The binder, an antibody Fv made up of a heavy (VH) and a light (VL) variable domain, covered a mostly helical surface of a heavy-metal-associated domain-containing protein from the Terrabacteria group. Two helices and the loops beside them formed this surface, which combined a cluster of acidic side chains with small, less polar patches. Domains of this family typically bind metal ions through paired cysteines. All the structures described here were modelled, and every statement about binding is a prediction from those models, not a measurement.

Target sequence: MKKAIIENICCEGCAKDVKHVLENIYGVSSVSVSCEGGYALFDGFVSTEVIKSALADEGYRLVDIVKHRES

Starting Fv, VH then VL: VH: EVQLQQSGPGLVKPSQTLSLTCAISGDSVSSTDAIWNWIRQSPSRGLEWLGRTFYIRRWQNDYAVSVKSRITINPDTSKNQFSLQLNSVTPEDTAVYYCARRPRDYSSDPPVRALDVWGQGTMVTVSS VL: QAVVTQPASVSGSPGQSITISCTGTSSNIGNYNFVSWYQQHPGKAPKLIIYEVSKRPSGISYRFSGSKSGNTASLTISGLQAEDEANYYCSSIIFGASFGGGTKVTVL

Co-folded model of the target and the binder:
Amino acid sequence: MKKAIIENICCEGCAKDVKHVLENIYGVSSVSVSCEGGYALFDGFVSTEVIKSALADEGYRLVDIVKHRES
Amino acid sequence: EVQLQQSGPGLVKPSQTLSLTCAISGDSVSSTDAIWNWIRQSPSRGLEWLGRTFYIRRWQNDYAVSVKSRITINPDTSKNQFSLQLNSVTPEDTAVYYCARRPRDYSSDPPVRALDVWGQGTMVTVSS
Amino acid sequence: QAVVTQPASVSGSPGQSITISCTGTSSNIGNYNFVSWYQQHPGKAPKLIIYEVSKRPSGISYRFSGSKSGNTASLTISGLQAEDEANYYCSSIIFGASFGGGTKVTVL
Repeated sequence: MKKAIIENICCEGCAKDVKHVLENIYGVSSVSVSCEGGYALFDGFVSTEVIKSALADEGYRLVDIVKHRES
Repeated sequence: EVQLQQSGPGLVKPSQTLSLTCAISGDSVSSTDAIWNWIRQSPSRGLEWLGRTFYIRRWQNDYAVSVKSRITINPDTSKNQFSLQLNSVTPEDTAVYYCARRPRDYSSDPPVRALDVWGQGTMVTVSS
Repeated sequence: QAVVTQPASVSGSPGQSITISCTGTSSNIGNYNFVSWYQQHPGKAPKLIIYEVSKRPSGISYRFSGSKSGNTASLTISGLQAEDEANYYCSSIIFGASFGGGTKVTVL
């Protein structure tokens, strides 16, 4: 599982929008978004540029993608 | 029901500025649930996206590379409108110009990632 | 300028099914489900008929369906009717929008 750190997730509406955007990327699954944390969790083998482009088109800025293991 | 009503002159001389306005009813230009676009259509270029304006924490604009040096799109919240200005026009800018809404997905209705409402179109001719 | 390609024309008889292709690249079609289709009758603005590859907005006939495989999206019109005679445009809604050149559908 990976964590996308995203600027401008400011409310539950933005979190829903980010979730929908990521779910419409080929190869991305298991999407969850934390408004408070400013991140999304997902599974899949997708390039950073594909995710960055989809988020930017909705006005969100991808800061980084890191590995995540839910404890 | 959301409707978009366009206005502006249909004839513009070369080197001048094309200026169009899109009035919105049934929604707000400042809605965080919508992105406001300009598109044009000509026989030689087909449908061509020009740019957009939208509000997410602040006003943001994106412009197509082909026109970005000449284009400005501005919201007007007091009139519930958004405008297109295209500077230094040539006959190649002759087209039918459309404004269009793209909703954002805060719900399953309206459609997402699509241009769901269009203005009626404005034929603009650039000619001496 | 159009980064997606459509056939220039398709024809069919009333009651038949027709399919319009829209071919792009991984960067505008293959990587995303942001394909939409628009119907345009002469003298009118485009009208949204399919969004996110295969979804129909409220009020759009079940005769219109969409699909995608790899870098190619398709619009199928079943039970072809005279009022379906129009131009049809595919669009990839990423970095604003990219449109195909349009396909004129003729009902014979």

Residues were numbered sequentially along each chain, not by an antibody scheme. In the starting model, VH faced the acidic side of the site. Arg52, Arg102 and Arg113 formed salt bridges with target Asp57, and Arg102, Arg104 and Arg113 with target Glu58; Arg104 also paired with target Asp17. VH Tyr106 lay against target Gly13 and Asp17. VL covered the neighbouring helix ends: Asn31 and Asn33 made backbone-to-backbone hydrogen bonds with target Tyr26 and Asn24, Tyr32 sat against Ile25, Val50 and Ala54, and Phe34 rested on Asn24. The backbones of VL Phe95 and Gly96 hydrogen-bonded to Asp57. This Fv was the first parent.

**VL Gly30→Gln**

The mutation VL Gly30→Gln, in CDR-L1, gave a variant with higher predicted affinity than the parent. Both residues only brushed target Tyr26. Elsewhere, VL Phe95 came to rest against target Asp57, while the backbone hydrogen bond from VL Gly96 to that residue was no longer seen. These small, opposing shifts did not explain the gain. The variant became the parent.

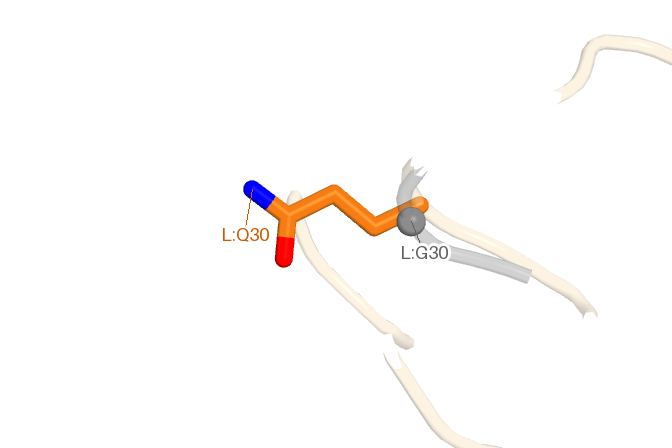
VL Gly30→Gln in close-up, with the old side chain in gray and the new one in orange; target residues would be blue, but none is close enough to be drawn. In every panel, a dashed line is a polar contact in that particular model; a bond that most other predictions lack is treated as absent in the text.

**VH Asp105→Gly**

With VH Asp105→Gly, in CDR-H3, predicted binding was improved. Asp105 had made no lasting contact with the target in the parent, whereas the backbone of Gly105 hydrogen-bonded to target Asp17. Removing a negative charge from a loop that faced acidic residues probably helped. This variant was carried forward as the new parent.

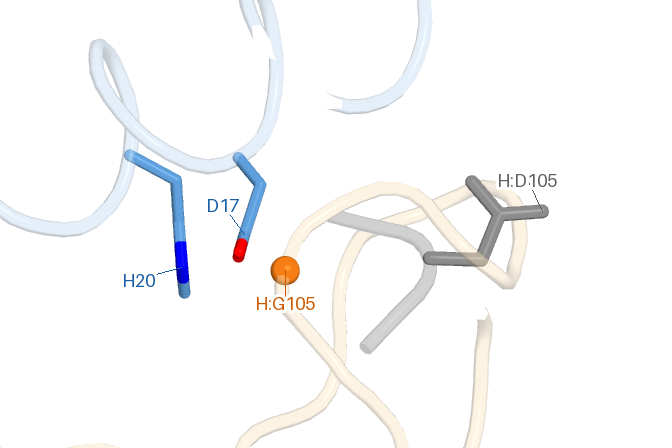
VH Asp105→Gly near target Asp17 and His20, with the old binder laid onto the new pose.

**VH Tyr106→Glu with VL Phe34→Met**

Two mutations were combined here, VH Tyr106→Glu in CDR-H3 and VL Phe34→Met in CDR-L1, and the result was a large predicted loss. VH Tyr106 had rested on target Lys16; Glu106 touched both Lys16 and Gly13. At VL position 34, phenylalanine and methionine alike lay against target Asn24. VH Arg113 exchanged its salt bridge with target Asp57 for one with Asp17 and also contacted His20. Both mutations removed an aromatic ring, a plausible source of the loss, but this variant could not show which mattered more. The parent was retained.

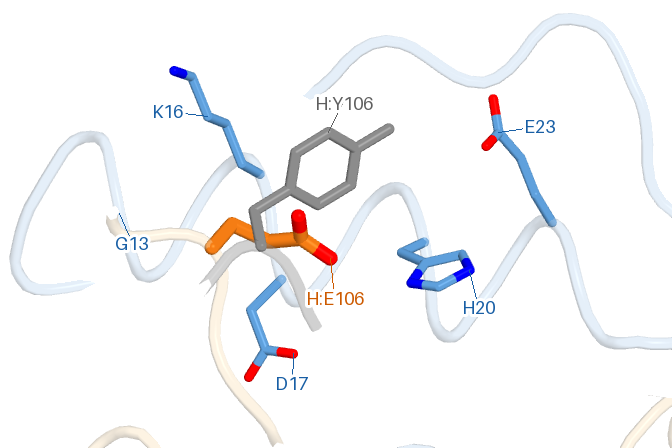
VH Tyr106→Glu near target Gly13, Lys16, Asp17, His20 and Glu23.

**VH Ile56→Val**

Replacing one branched hydrophobic residue with a slightly smaller one, VH Ile56→Val in CDR-H2, left predicted affinity essentially unchanged. Either side chain made only glancing contact with target Glu58 and Gly59. So small a change in size, at the margin of the interface, would be expected to matter little. The parent stayed in place.

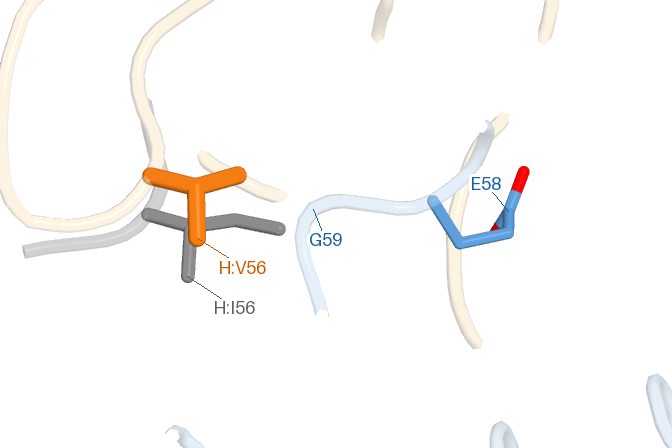
VH Ile56→Val beside target Glu58 and Gly59.

**VH Arg52→Tyr with VH Gln60→Arg**

This variant carried VH Arg52→Tyr and VH Gln60→Arg, both in CDR-H2, and the pair was predicted to strengthen binding. In the parent, Arg52 had formed a salt bridge with target Asp57 and a hydrogen bond to its backbone; Tyr52 kept a hydrogen bond to Asp57 without the charge. Gln60 had made no steady contact, and Arg60 only grazed target Asn8 and Gly59.

Other contacts moved as well. VH Phe54 now lay against target Glu58 and Gly59, and VH Arg102 against Asp57. Lost were the contact of VH Pro111 with target His20, the salt bridge of VH Arg113 with Glu58 and the contact of VL Ile94 with Asp57. The added aromatic contact from Phe54 may have contributed, but the gain could not be divided between the two mutations. The variant became the parent.

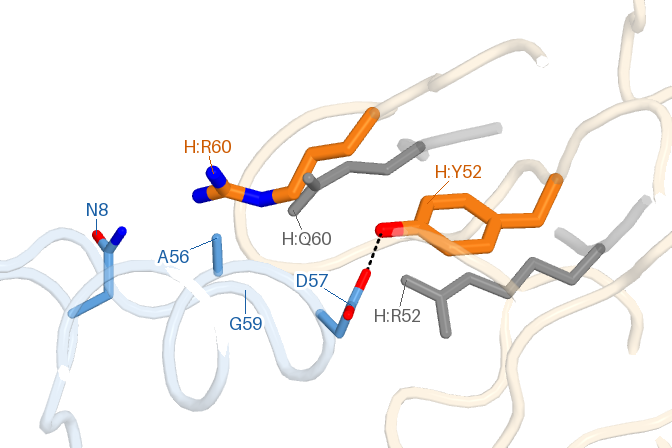
VH Arg52→Tyr and VH Gln60→Arg near target Asn8, Ala56, Asp57 and Gly59.

**VL Ile93→Arg**

The mutation VL Ile93→Arg, in CDR-L3, was predicted to weaken binding severely. Ile93 had merely skimmed target Asp57, and Arg93 formed a salt bridge with it. VH Arg113 also gained a salt bridge with target Asp17. Against this, VH Tyr52 lost its hydrogen bond to Asp57, VH Arg102 its contact with the same residue, and VH Arg104 its packing against Glu58. The new positive charge probably competed with existing partners for the acidic cluster. The parent was kept.

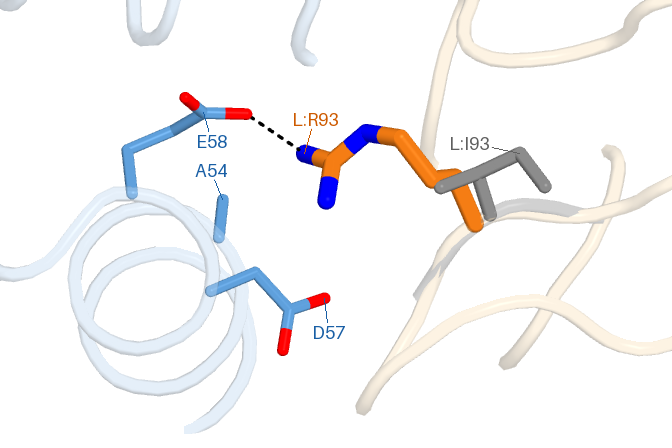
VL Ile93→Arg near target Ala54, Asp57 and Glu58.

**VH Tyr52→Lys with VL Gly96→His**

VH Tyr52→Lys, in CDR-H2, and VL Gly96→His, in CDR-L3, were introduced together, and predicted affinity was far lower. In the parent, Tyr52 hydrogen-bonded to target Asp57, as did the backbone of Gly96. The variant's model was too uncertain for its contacts to be read, so neither replacement could be assigned a new role. Both altered residues had served Asp57, and their effects could not be separated here. The parent remained unchanged.

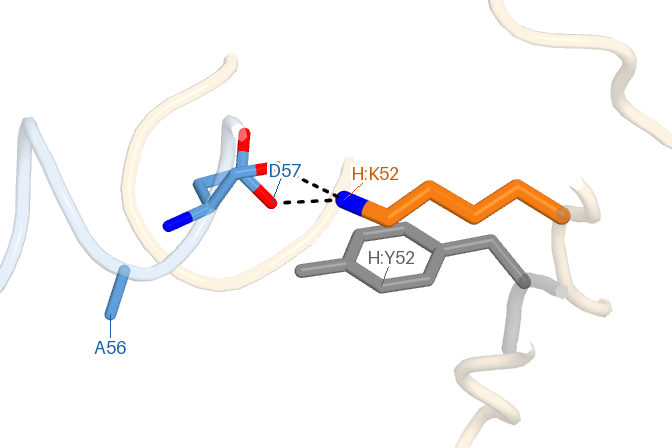
VH Tyr52→Lys near target Ala56 and Asp57.

**VL Gly96→His**

Tested alone, VL Gly96→His still produced a large predicted loss. The parent's backbone hydrogen bond from Gly96 to target Asp57 could not be traced in the variant, whose modelled position was unreliable. Glycine has no side chain, and the bulk of histidine was probably hard to accommodate so close to the target. This mutation was therefore sufficient for a large loss, though the contribution of VH Tyr52→Lys in the previous pair stayed unknown. The parent was not replaced.

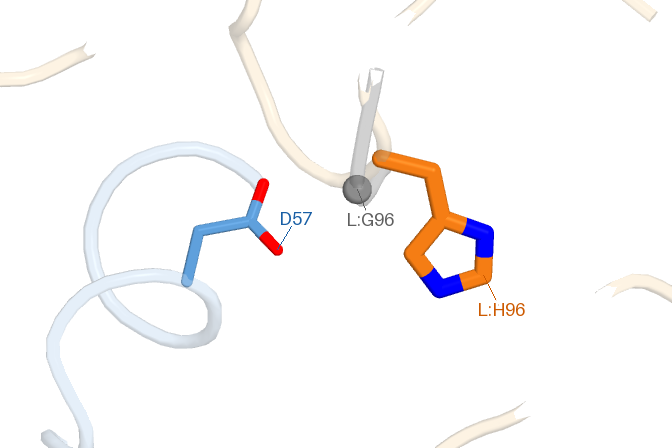
VL Gly96→His beside target Asp57, with the variant laid onto the parent's pose.

**VL Arg56→Leu with VL Gly96→His**

Combining VL Arg56→Leu, in CDR-L2, with VL Gly96→His gave much reduced predicted binding. Arg56 had no steady target contact in the parent, while Gly96 supplied its backbone hydrogen bond to target Asp57. No dependable contacts could be read from the variant. The histidine alone had already been enough for a large loss; leucine at position 56 did not offset it, and its own effect remained hidden. The parent was retained.

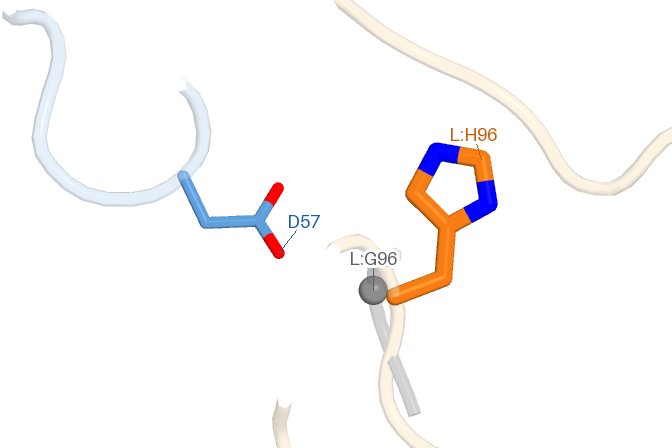
VL Gly96→His, from the variant that also carried VL Arg56→Leu, near target Asp57.

**VH Ile56→Val with VL Gly96→His**

VH Ile56→Val returned, this time beside VL Gly96→His, and the pair was predicted to bind far more weakly than the parent. Ile56 now had no lasting contact with the target, and the valine had been neutral in an earlier parent. The histidine was thus the likelier cause, through the same crowding near target Asp57, although the uncertain model gave no contacts to confirm it. The parent stood.

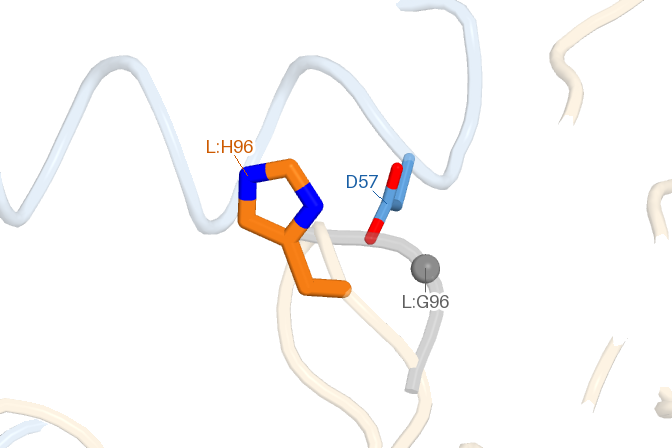
VL Gly96→His, from the variant that also carried VH Ile56→Val, near target Asp57.

**VH Gly105→Asp**

The mutation VH Gly105→Asp restored the starting residue in CDR-H3, and predicted affinity decreased. In the current parent, the backbone of Gly105 hydrogen-bonded to target Glu58; Asp105 made no steady contact. VH Arg102 also left target Asp57, and VH Arg104 lost its packing against Glu58 and Tyr60. New contacts, from VH Arg57 to target Cys10 and VH Val112 to His20, and a salt bridge from VH Arg113 to Glu58, did not compensate. Repulsion between the aspartate and the acidic surface would fit the result. The parent was kept.

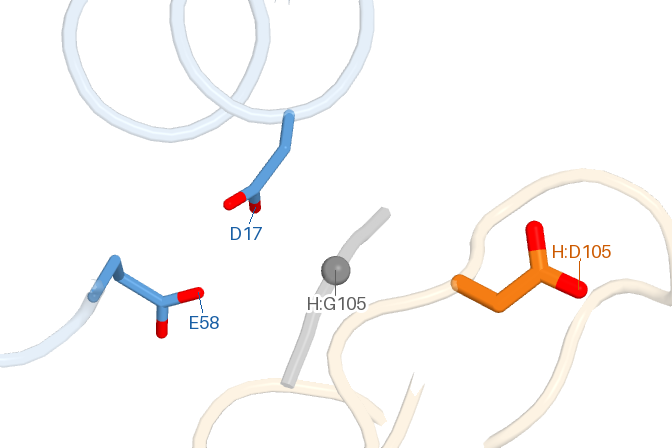
VH Gly105→Asp near target Asp17 and Glu58.

**VH Ala34→Ser with VL Gly96→His**

For VH Ala34→Ser, in CDR-H1, paired with VL Gly96→His, a large predicted loss was again obtained. Ala34 had not steadily touched the target, and the variant's contacts could not be resolved. The histidine was sufficient to account for the loss, which left the effect of the serine undetermined. The parent did not change.

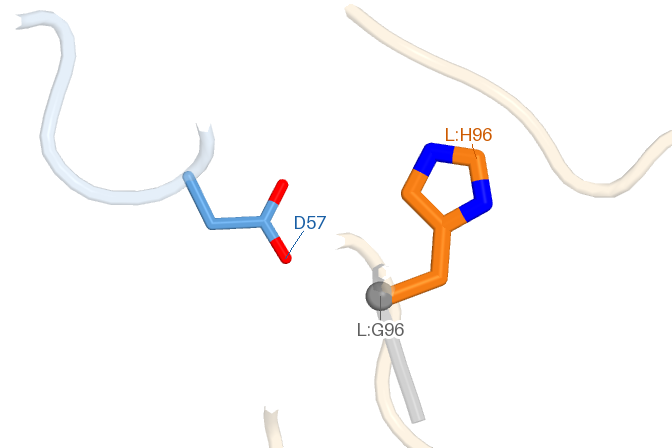
VL Gly96→His, from the variant that also carried VH Ala34→Ser, near target Asp57.

**VL Asn33→Val**

VL Asn33→Val, in CDR-L1, sharply reduced predicted binding. Asn33 had been closely engaged with target Asn24, through a backbone-to-backbone hydrogen bond, a further hydrogen bond and packing. Valine's side chain cannot form hydrogen bonds, which probably left the polar Asn24 poorly matched. The variant's own contacts were too uncertain to describe. The parent was retained.

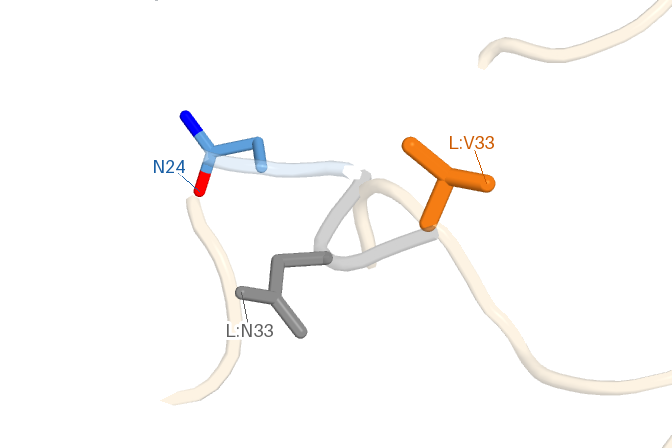
VL Asn33→Val beside target Asn24, with the variant laid onto the parent's pose.

**VL Phe34→Val**

With VL Phe34→Val, also in CDR-L1, predicted affinity was much lower. The parent's phenylalanine lay against target Asn24 and Ala54. Valine is smaller and has no aromatic ring, so it probably filled this space less well, though no reliable contacts were available for the variant. The parent was left as it was.

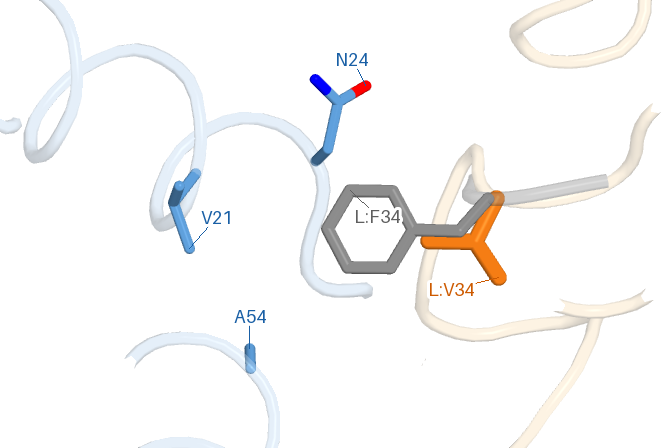
VL Phe34→Val near target Val21, Asn24 and Ala54, with the variant laid onto the parent's pose.

**VL Ile93→Arg with VL Gly96→His**

Two CDR-L3 mutations, VL Ile93→Arg and VL Gly96→His, were joined in this variant, and predicted binding fell steeply. Arg93 packed against target Asp57 and formed a salt bridge with Glu58, but His96 only skimmed Asp57 and its backbone hydrogen bond was gone. VH Arg57 reached target Cys10, VH Arg60 hydrogen-bonded to Asn8, and VH Arg113 paired with Asp17. Meanwhile VH Tyr52 lost its hydrogen bond to Asp57, VH Arg104 its packing on Glu58, and VH Gly105 its backbone hydrogen bond to Glu58. Each mutation alone had already given a large loss, and the added charge contacts did not rescue the pair. The parent remained.

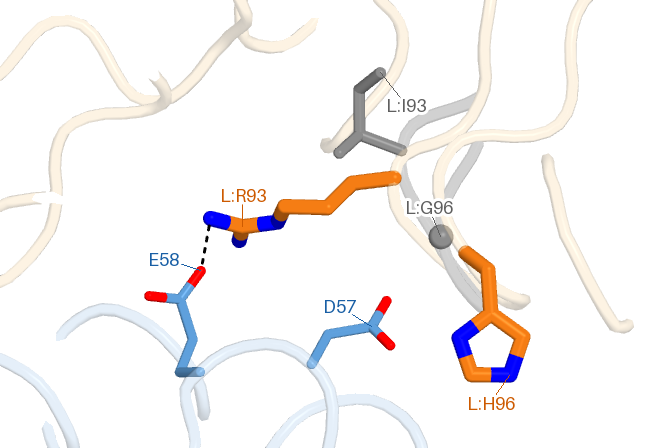
VL Ile93→Arg and VL Gly96→His near target Asp57 and Glu58.

**VH Gly105→Asp with VL Phe34→Tyr**

VH Gly105→Asp was combined with VL Phe34→Tyr, and the variant was predicted to bind far less well than the parent. Tyr34 kept the packing against target Asn24 and Ala54 and added a hydrogen bond to the backbone of Val21. VH Arg104 and Arg113 formed salt bridges with target Glu58, and VL Glu52 hydrogen-bonded to Asn24. At position 105, however, the backbone hydrogen bond to Glu58 disappeared, as did the packing of VH Arg102 on Asp57 and of VH Arg104 on Glu58 and Tyr60.

Aspartate alone had brought a smaller loss, so the tyrosine may have added to it, perhaps by placing a polar hydroxyl in a tight space. It was not tested alone. The parent was kept.

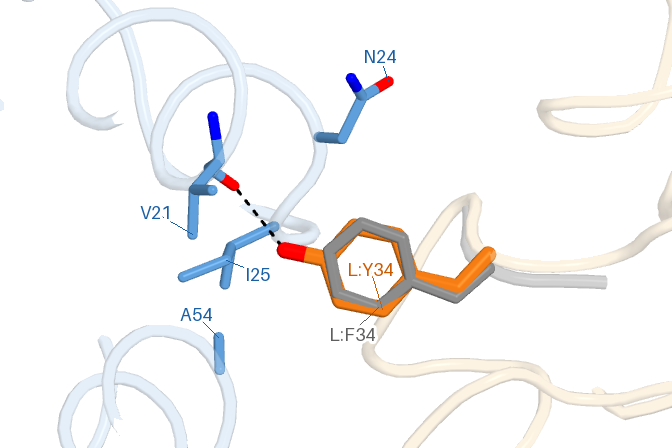
VL Phe34→Tyr, from the variant that also carried VH Gly105→Asp, near target Val21, Asn24, Ile25 and Ala54.

**VL Phe34→Met**

On its own, VL Phe34→Met brought a large predicted loss. The parent's phenylalanine packed against target Asn24 and Ala54, whereas the methionine variant gave no trustworthy contacts. Methionine is hydrophobic but not aromatic, so the ring itself probably mattered. This mutation could have accounted for much of the loss seen when it was paired with VH Tyr106→Glu, although that pair was built on an earlier parent. The parent was unchanged.

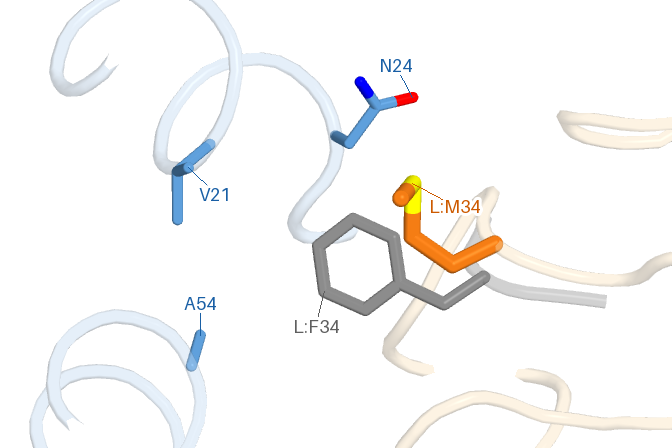
VL Phe34→Met near target Val21, Asn24 and Ala54.

**VH Arg104→Tyr**

VH Arg104→Tyr, in CDR-H3, was predicted to weaken binding greatly. Arg104 had formed a salt bridge with target Asp17, hydrogen bonds to Tyr60 and the backbone of Glu58, and packing against both Glu58 and Tyr60. Tyrosine carries no positive charge to pair with Asp17, a likely reason for the loss, but the variant's contacts could not be read with confidence. The parent was retained.

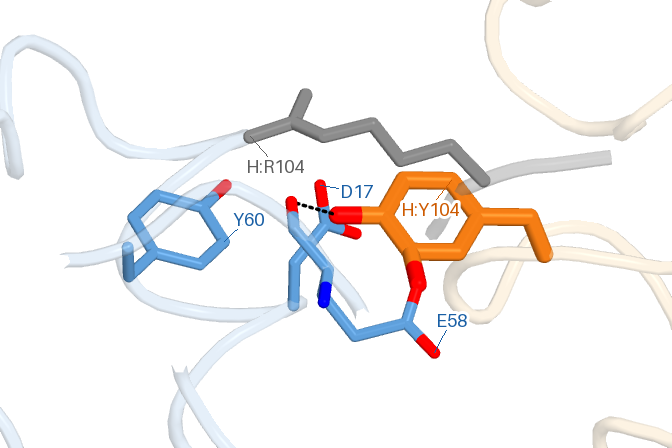
VH Arg104→Tyr near target Asp17, Glu58 and Tyr60.

**The best design and what the target favored**

The best design carried VL Gly30→Gln, VH Asp105→Gly, VH Arg52→Tyr and VH Gln60→Arg. Its predicted affinity was far higher than that of the starting Fv.

Final Fv, VH then VL: VH: EVQLQQSGPGLVKPSQTLSLTCAISGDSVSSTDAIWNWIRQSPSRGLEWLGYTFYIRRWRNDYAVSVKSRITINPDTSKNQFSLQLNSVTPEDTAVYYCARRPRGYSSDPPVRALDVWGQGTMVTVSS VL: QAVVTQPASVSGSPGQSITISCTGTSSNIQNYNFVSWYQQHPGKAPKLIIYEVSKRPSGISYRFSGSKSGNTASLTISGLQAEDEANYYCSSIIFGASFGGGTKVTVL

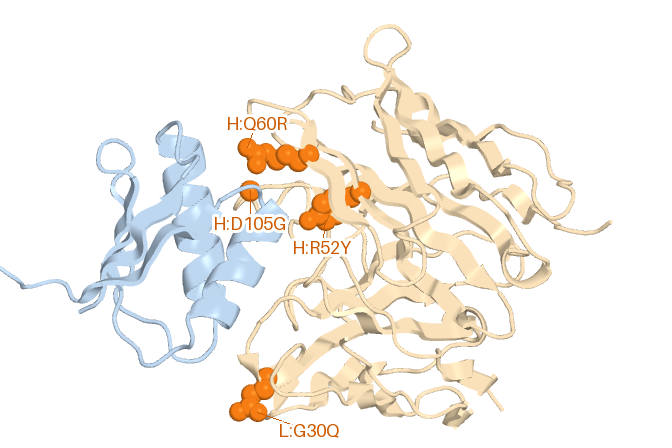
The whole final complex, with the target in pale blue, the binder in pale orange and the side chains that differ from the start as orange spheres.

The predictions favored a binder that met the acidic cluster of target Asp17, Asp57 and Glu58 with a few well-placed positive charges. VH Arg104 was the clearest case, since tyrosine could not replace it. VH Arg102 and Arg113 also contacted this cluster but were never mutated. More charge was not better: arginine at VL 93 gained salt bridges at the expense of other contacts. Aspartate at VH 105 was disfavored, and glycine there offered a backbone hydrogen bond instead. At VH 52, tyrosine was accepted in place of arginine, though only alongside VH Gln60→Arg.

Near target Asn24 and Ala54, the predictions favored an aromatic, nonpolar side chain at VL 34. Valine and methionine each gave large losses, while tyrosine was judged only together with an unfavorable aspartate. VL 33 called for asparagine, whose polar side chain suited target Asn24. VL 96 called for glycine, because histidine gave a large loss alone and in every combination. VH Tyr106 packed against target Gly13, Lys16, Asp17 and His20 in the final model, but its importance remained uncertain because it was changed only together with VL Phe34. Positions at the margin were more tolerant: VH 56 accepted valine, and VL 30 favored glutamine for reasons the contacts did not reveal.